The target was a LytTR family two-component transcriptional regulator from Bacteroidota.

Target sequence: MIKAITVDDERHCLETLALLLKEYCPDVHLVEECRSGALAWEAISKYQPDLVFLDIEMPSMNGFQLLEQFEDIPFAVIFTTSYDQYAIKAIRFSALDYLLKPIDPNELILAINKYREHRRAPITEQIKLLLQQVNGKGQQFNKVAVPTAEGFELVPADELIRCEANDNYTLLFLHNNRKIVACRTLKEMEEQLGNFPNFIRVHHSYIVNLNEVIRYVRGEGGYLAMSDGSTVNVSRSRKESLLKWF

Starting minibinder sequence: SNAMYYRQLLFMAKHIYEQMLDMFSPKDKREFNSLYNKAVAAADQDDLKRFQKYMYKIVALLKRVLEDYANQ

Co-folded model of the target and the binder:
Amino acid sequence: MIKAITVDDERHCLETLALLLKEYCPDVHLVEECRSGALAWEAISKYQPDLVFLDIEMPSMNGFQLLEQFEDIPFAVIFTTSYDQYAIKAIRFSALDYLLKPIDPNELILAINKYREHRRAPITEQIKLLLQQVNGKGQQFNKVAVPTAEGFELVPADELIRCEANDNYTLLFLHNNRKIVACRTLKEMEEQLGNFPNFIRVHHSYIVNLNEVIRYVRGEGGYLAMSDGSTVNVSRSRKESLLKWF
Amino acid sequence: SNAMYYRQLLFMAKHIYEQMLDMFSPKDKREFNSLYNKAVAAADQDDLKRFQKYMYKIVALLKRVLEDYANQ
Repeated sequence: MIKAITVDDERHCLETLALLLKEYCPDVHLVEECRSGALAWEAISKYQPDLVFLDIEMPSMNGFQLLEQFEDIPFAVIFTTSYDQYAIKAIRFSALDYLLKPIDPNELILAINKYREHRRAPITEQIKLLLQQVNGKGQQFNKVAVPTAEGFELVPADELIRCEANDNYTLLFLHNNRKIVACRTLKEMEEQLGNFPNFIRVHHSYIVNLNEVIRYVRGEGGYLAMSDGSTVNVSRSRKESLLKWF
Repeated sequence: SNAMYYRQLLFMAKHIYEQMLDMFSPKDKREFNSLYNKAVAAADQDDLKRFQKYMYKIVALLKRVLEDYANQ
């Protein structure tokens, strides 16, 4: 089932699209219908959809303004609109398709087929990478397979400086000011990194690579100074376990 | 050690499967879960050859399901 959200300030538009999806696209599971950009933001955070049908013309926060709030959009977008003048701007947001209201069922089916093709290519590459890793026995295994919006990224563990929680995602900070958005919670990242003895969770929001700590600064609010110039707070409950590493 | 190899490959296989859930029939879901559990058991026993056997079967299943999806 393709997990989808629909966003439109007009109730009848939401109801019509829901009926079309039920009748013509039964593999699409509609988890929420949102009547505003603000409600859509909340629903996207809660349900983490694969696909969002997004009305362009909404009061207060239009469809483009909603998307601008994301640094990297972690879902596929199909725009809906009563007007055809937005097609060029929709390309800027890398939308899969652009549907004119009233939505033609055939155009909706074609848009869902574009989503299926958009999915297939990255999955093919992930399967190829998995097979390559199975065949790679006997090699030193020092890379972490990090799930991202585009598939897997293989990250050398020694390049990872720290991880920071961001809701249901984790920000990975690497050497040379690189940043990766991992499609994992901080708890899941902690479990994955658990085979590397130099990674420790120091705060409900932070995991650090101890090899990248420059110093531990004691005081009322103890913190770690990291090699990238950042500082990382250490929760009180975790200070004792951290100190055995110094 | 082989533990990191097993853990990472099991994670990758499961992650790919989860992206493909809507492509899987109930029969194929049962097959994936059976193969996955056998791979976990082989990993727990540090049985590299059995682990790889089940991982190849998982790869074959994932390829077949994706191929069937593409031919809809």

All structures and binding changes described here were predicted by computation, not measured.

The first candidate carried p.Leu66Ile in binder helix 3, where leucine lay against target Arg120, Ile123 and Thr124. Modeling suggested that the binder retained its affinity. Isoleucine traded target Thr124 for Ile127, apparently an even exchange. The starting design remained the template, the best design so far and the basis for the next replacement.

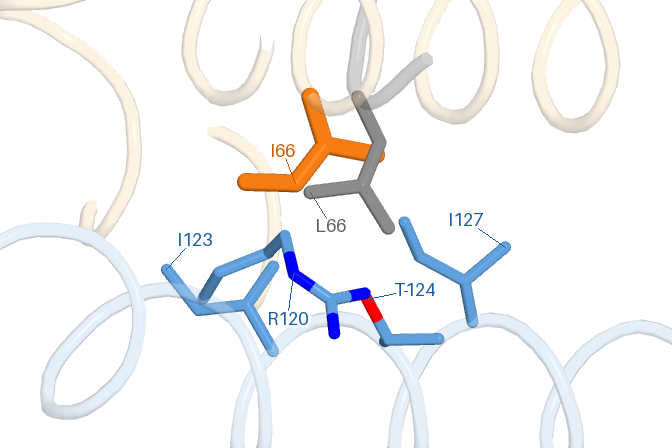
Replacement p.Leu66Ile, with the old side chain gray, the new one orange, and target Arg120, Ile123, Thr124 and Ile127 blue. Only one of the repeated predictions is pictured each time, with dashes for its possible hydrogen bonds; only those that persist from model to model count as bonds in the text.

In helix 1, p.Tyr5Trp replaced a tyrosine that touched target Val134 and Lys137 and hydrogen-bonded to the Val134 backbone. This candidate was expected to bind more strongly and became the template. Tryptophan moved the hydrogen bond to the target's Gln133 backbone and additionally reached Gly138 and Phe141. Its broader ring may have covered this loop better, although binder Gln8 also rearranged its contacts.

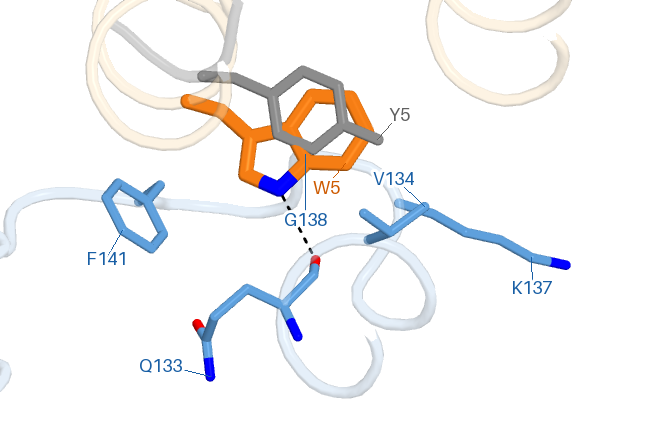
Replacement p.Tyr5Trp beside target Gln133, Val134, Lys137, Gly138 and Phe141.

Replacement p.Leu9Arg altered a helix 1 leucine nestled against target Leu130, Gln133 and Val134. In the model, it rendered the binder far less sticky and was discarded. Arginine hydrogen-bonded to target Gln133 but lost Leu130, and the binder shifted. A charged group probably suited this largely nonpolar patch poorly.

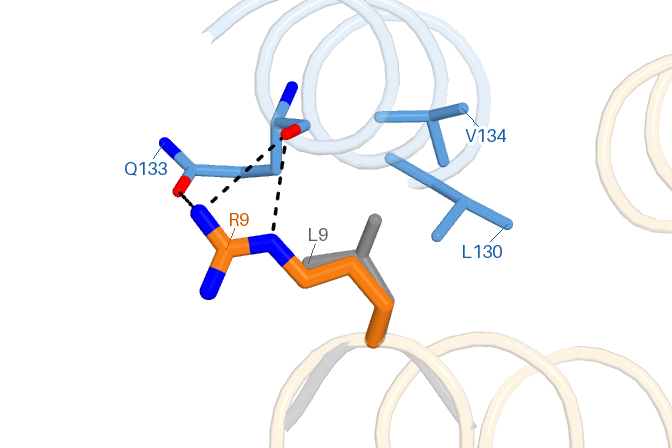
Replacement p.Leu9Arg with target Leu130, Gln133 and Val134, the template overlaid on the candidate's pose.

In helix 3, p.Tyr69Trp changed a residue resting on target Arg116 and Arg119. The binder was predicted to bind more avidly, and this candidate became the template. Tryptophan kept both arginines and added target Ile2 and Tyr115, suggesting that the larger ring used surface that tyrosine could not reach.

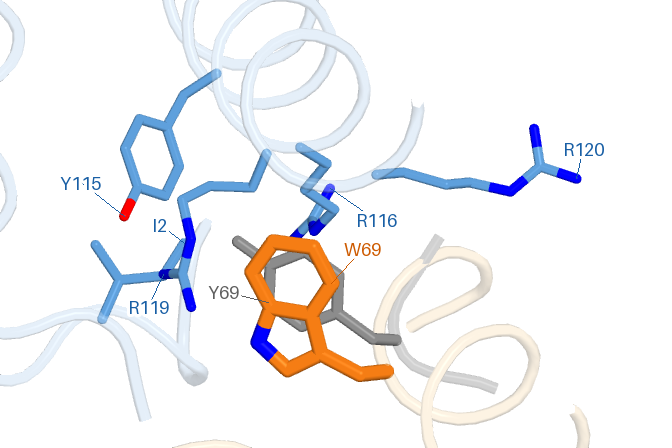
Replacement p.Tyr69Trp beside target Ile2, Tyr115, Arg116, Arg119 and Arg120.

Replacement p.Tyr56Leu removed a helix 3 tyrosine that contacted target Leu131 and Val134 and hydrogen-bonded to Asn135. In the prediction, the candidate performed on par with the template, which was kept. Leucine touched only target Val134, so the other interactions apparently contributed little.

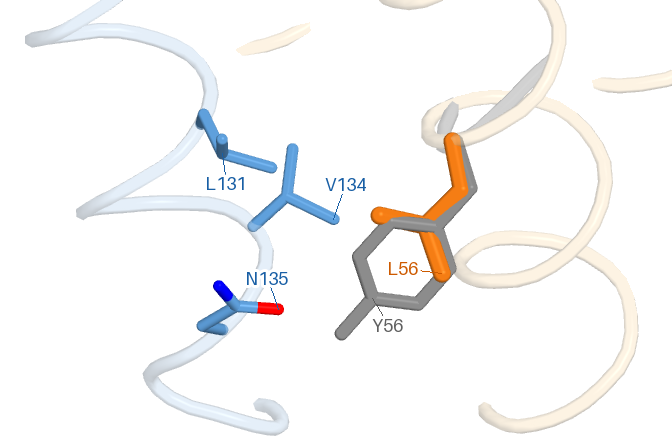
Replacement p.Tyr56Leu beside target Leu131, Val134 and Asn135.

In helix 1, p.Arg7Gly replaced an arginine that lay along target Gln192 and Asn195, hydrogen-bonding to the latter. Modeling suggested a large loss of affinity, and arginine stayed. Glycine made no lasting contact, and binder Gln19 and Asp22 lost their bonds to target Arg119. Both the missing side chain and glycine's tendency to loosen helices could have contributed.

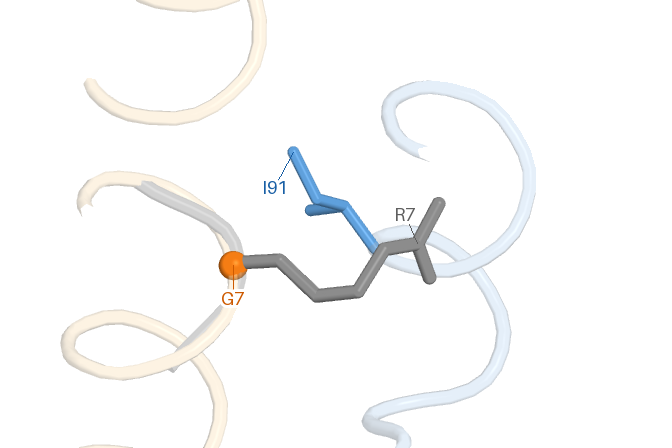
Replacement p.Arg7Gly with target Ile91, the template overlaid on the candidate's pose.

Replacement p.His15Asn changed a helix 1 histidine seated against target Pro147 and Phe152. Much weaker binding was expected, and the candidate was set aside. Asparagine kept only target Phe152, the binder moved, and its Trp5 and Gln8 lost contact with target Phe141. The histidine ring may have helped position the whole helix.

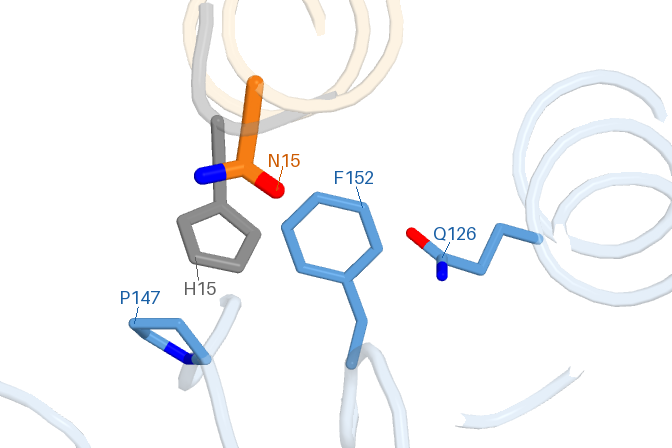
Replacement p.His15Asn beside target Gln126, Pro147 and Phe152.

One helical turn away, p.Phe11Leu replaced a ring that touched target Arg184 and Gln192. It left the modeled binder no more or less sticky, and the template stood. Leucine met target Pro147 and Arg184, while binder Arg7 lost its hold on target Asn195. An aromatic ring seemed dispensable here.

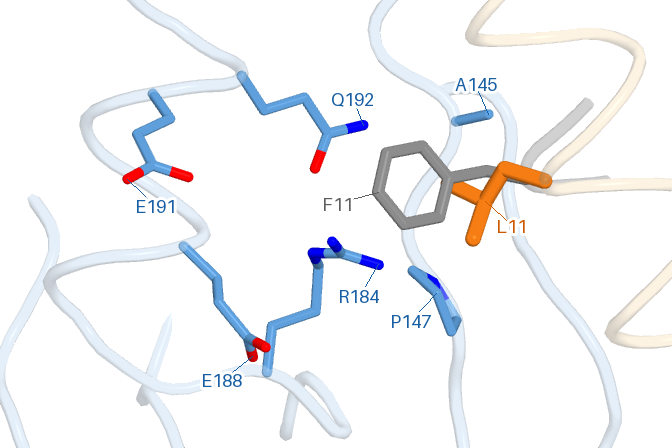
Replacement p.Phe11Leu beside target Ala145, Pro147, Arg184, Glu188, Glu191 and Gln192.

Near the start of helix 1, p.Met4Tyr replaced a methionine lying against target Asn195 and Phe196. The candidate was predicted to bind about as avidly as the template and was not adopted. Tyrosine kept those contacts and hydrogen-bonded to the target's Lys143 backbone. Binder Gln8 exchanged partners, so gains and losses may have balanced.

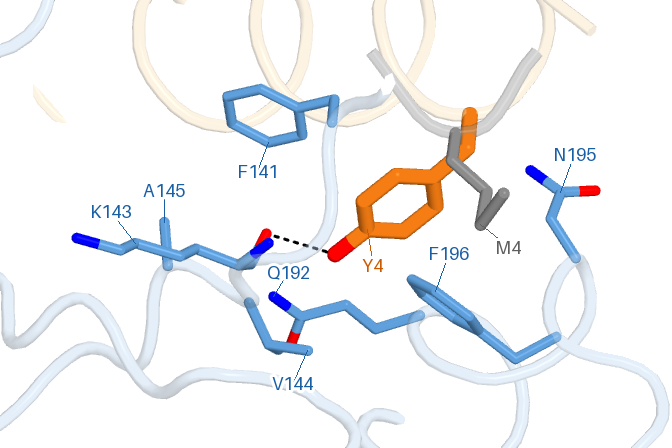
Replacement p.Met4Tyr among target residues including Phe141, Lys143, Asn195 and Phe196.

Replacement p.Trp5Tyr restored the original residue where tryptophan spanned target Val134, Lys137, Gly138 and Phe141 and bonded to the Gln133 backbone. Its computed performance matched the template's, and tryptophan stayed. Tyrosine resumed its earlier contacts, while binder Gln8 regained packing against target Ala145. Tryptophan's earlier advantage thus appeared modest or dependent on the rest of the binder.

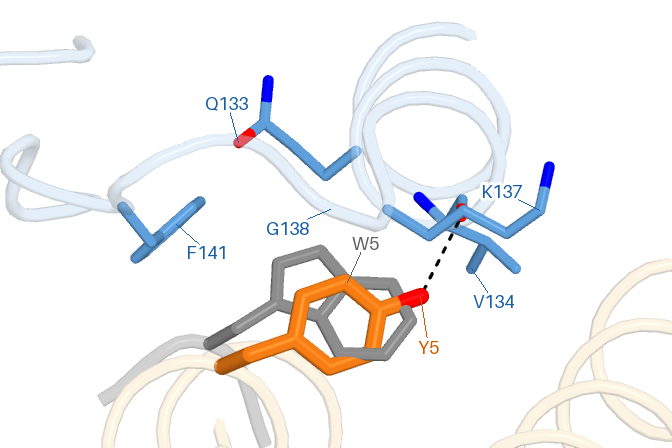
Replacement p.Trp5Tyr beside target Gln133, Val134, Lys137, Gly138 and Phe141.

In helix 3, p.Val59Glu changed a valine touching target Leu130 and Leu131. Modeling suggested that affinity was retained, and the template was unchanged. Glutamate lay against target Ile127 and Leu131, and binder His15 gained a hydrogen bond to target Arg184. Glutamate's methylene groups may have preserved the packing while its charge stayed exposed to water.

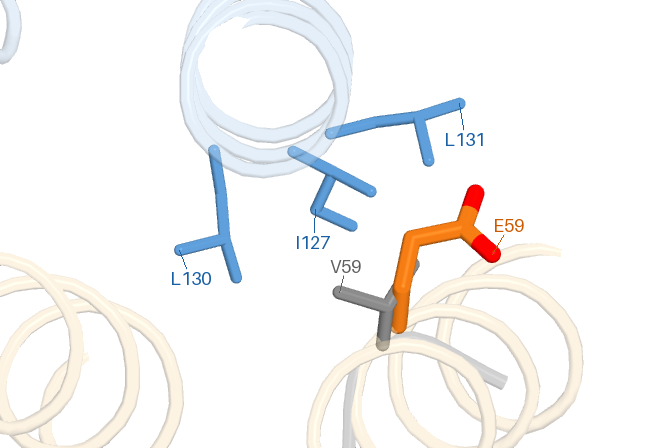
Replacement p.Val59Glu beside target Ile127, Leu130 and Leu131.

Replacement p.Asp22Phe altered a helix 1 aspartate that formed a salt bridge with target Arg119, shared a backbone hydrogen bond with Met1 and sat near the like-charged Asp50. Weaker binding was expected, so aspartate was retained. Phenylalanine simply rested on target Arg119, suggesting that the lost polar interactions outweighed any relief from repulsion.

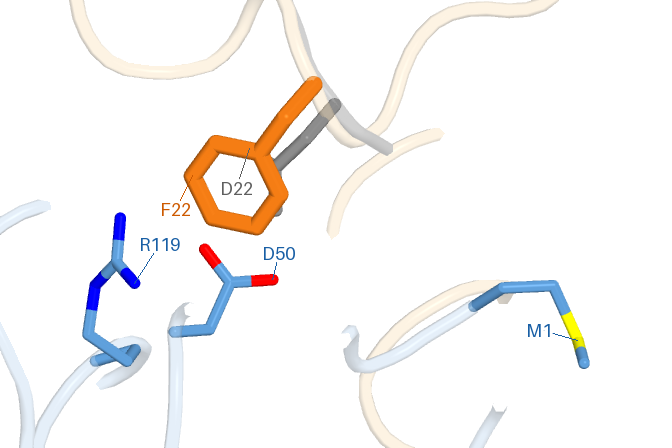
Replacement p.Asp22Phe beside target Met1, Asp50 and Arg119.

With p.Phe11Ser, the helix 1 ring contacting target Arg184 and Gln192 gave way to a small polar group. The modeled binder was about as sticky as before, and the template was kept. Serine hydrogen-bonded to target Arg184, perhaps offsetting contacts lost by binder Arg7 and Gln8. As with leucine, the ring appeared unnecessary.

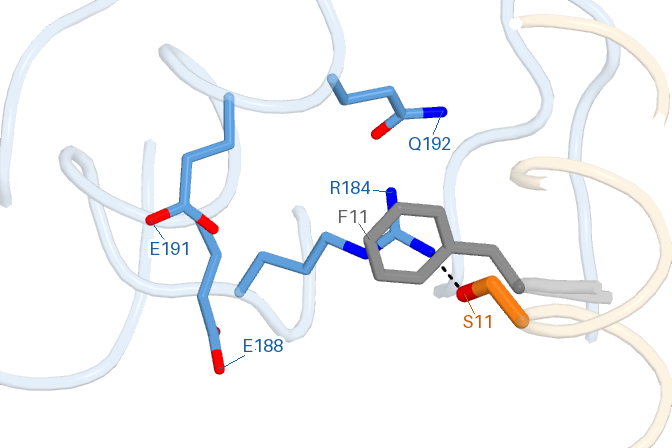
Replacement p.Phe11Ser beside target Arg184, Glu188, Glu191 and Gln192.

Replacement p.Met4Asn changed the helix 1 methionine adjoining target Asn195 and Phe196. The candidate was predicted to bind more avidly and became the template. Asparagine stayed against target Phe196 and hydrogen-bonded to the backbone of Phe141 and Lys143. Its compact amide, both a donor and an acceptor, probably fitted this backbone better than tyrosine had.

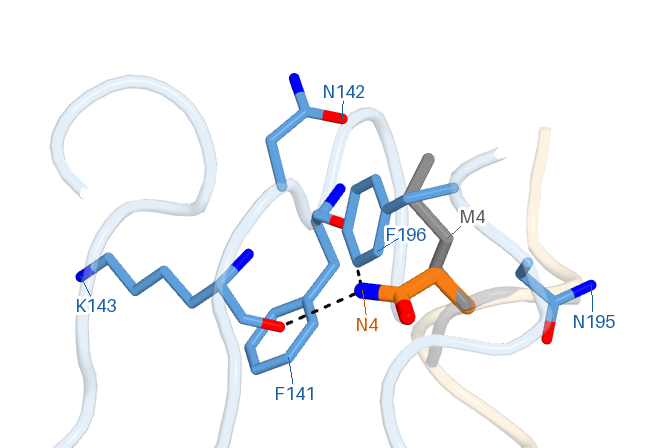
Replacement p.Met4Asn beside target Phe141, Asn142, Lys143, Asn195 and Phe196.

In p.Leu9Lys, lysine replaced the helix 1 leucine that met target Leu130, Gln133 and Val134. The candidate performed far worse in the prediction and was discarded. It could not be placed reliably on the target, leaving its contacts unknown. Together with the arginine result, this suggested that the patch disfavored a long, positively charged side chain.

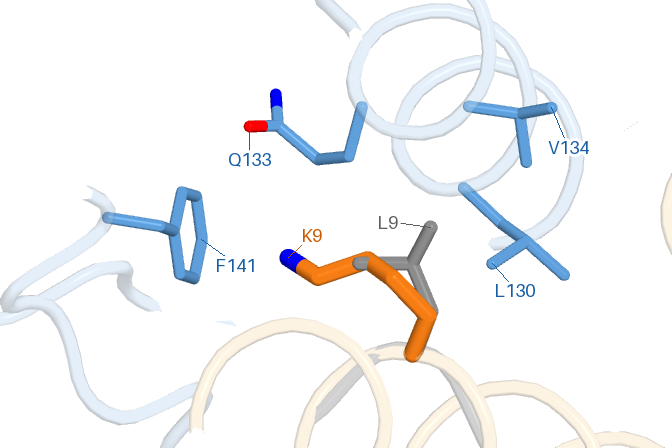
Replacement p.Leu9Lys overlaid on the template's pose, with target Leu130, Gln133, Val134 and Phe141.

Replacement p.Tyr56Ala shortened the helix 3 residue that reached target Leu131, Val134 and Asn135. Modeling suggested that the binder kept its affinity, and the template stood. Alanine only grazed target Val134, reinforcing the inference from leucine that this tyrosine bore little of the load.

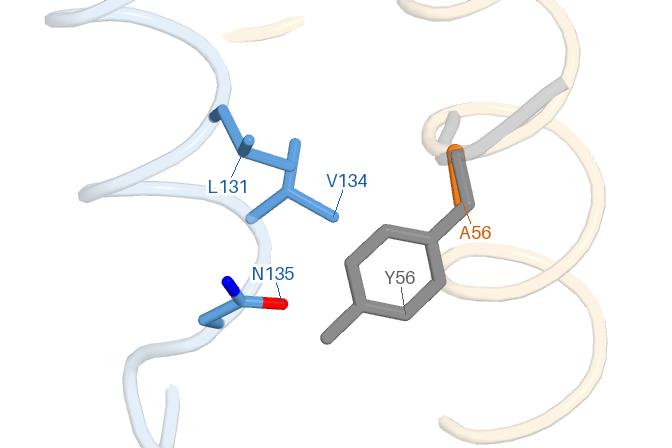
Replacement p.Tyr56Ala beside target Leu131, Val134 and Asn135.

In helix 3, p.Trp69Glu replaced the ring then lying against target Tyr115, Arg116 and Arg119. The candidate was expected to bind more weakly and was not kept. Glutamate found no stable partner despite the nearby arginines, which apparently served better as a surface for a flat ring than as opposite charges.

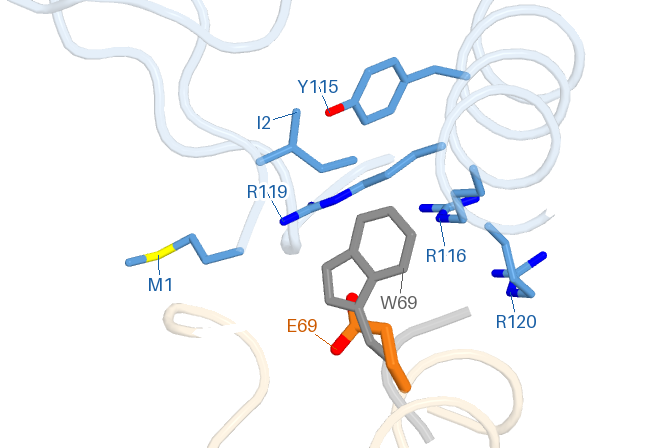
Replacement p.Trp69Glu beside target Met1, Ile2, Tyr115, Arg116, Arg119 and Arg120.

The best design combined p.Met4Asn, p.Tyr5Trp and p.Tyr69Trp. It was predicted to bind far better than the starting design, and its interface was modeled with confidence.

Final sequence: SNANWYRQLLFMAKHIYEQMLDMFSPKDKREFNSLYNKAVAAADQDDLKRFQKYMYKIVALLKRVLEDWANQ

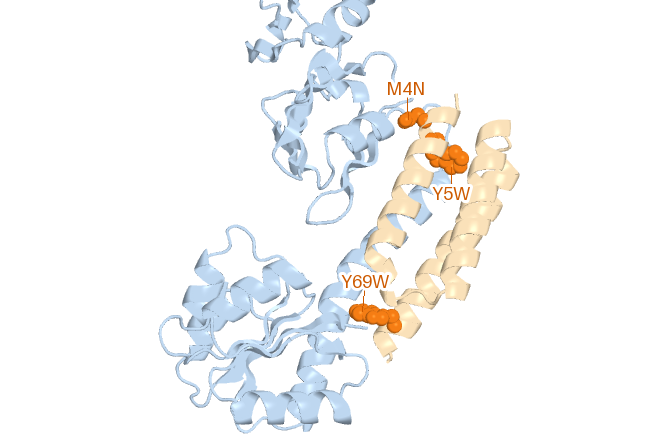
The final complex, with the target pale blue, the binder pale orange and the side chains that differ from the start as orange spheres.

Overall, the predictions favored a binder anchored through helix 1, with nonpolar Leu9 against target Leu130 and Val134, the His15 ring against target Pro147 and Phe152, and long, polar Arg7 reaching target Asn195. They also favored a small amide at binder position 4 for bonding to the target backbone, and an acid at position 22 opposite target Arg119. A broad aromatic ring was preferred at binder position 69 in helix 3 and, less certainly, at position 5.

Binder positions 11, 56, 59 and 66 tolerated the replacements tried, so touching the target did not by itself make a residue important. The changes to avoid, according to the predictions, were positive charge at binder position 9, glycine at 7, asparagine at 15, phenylalanine at 22 and glutamate at 69.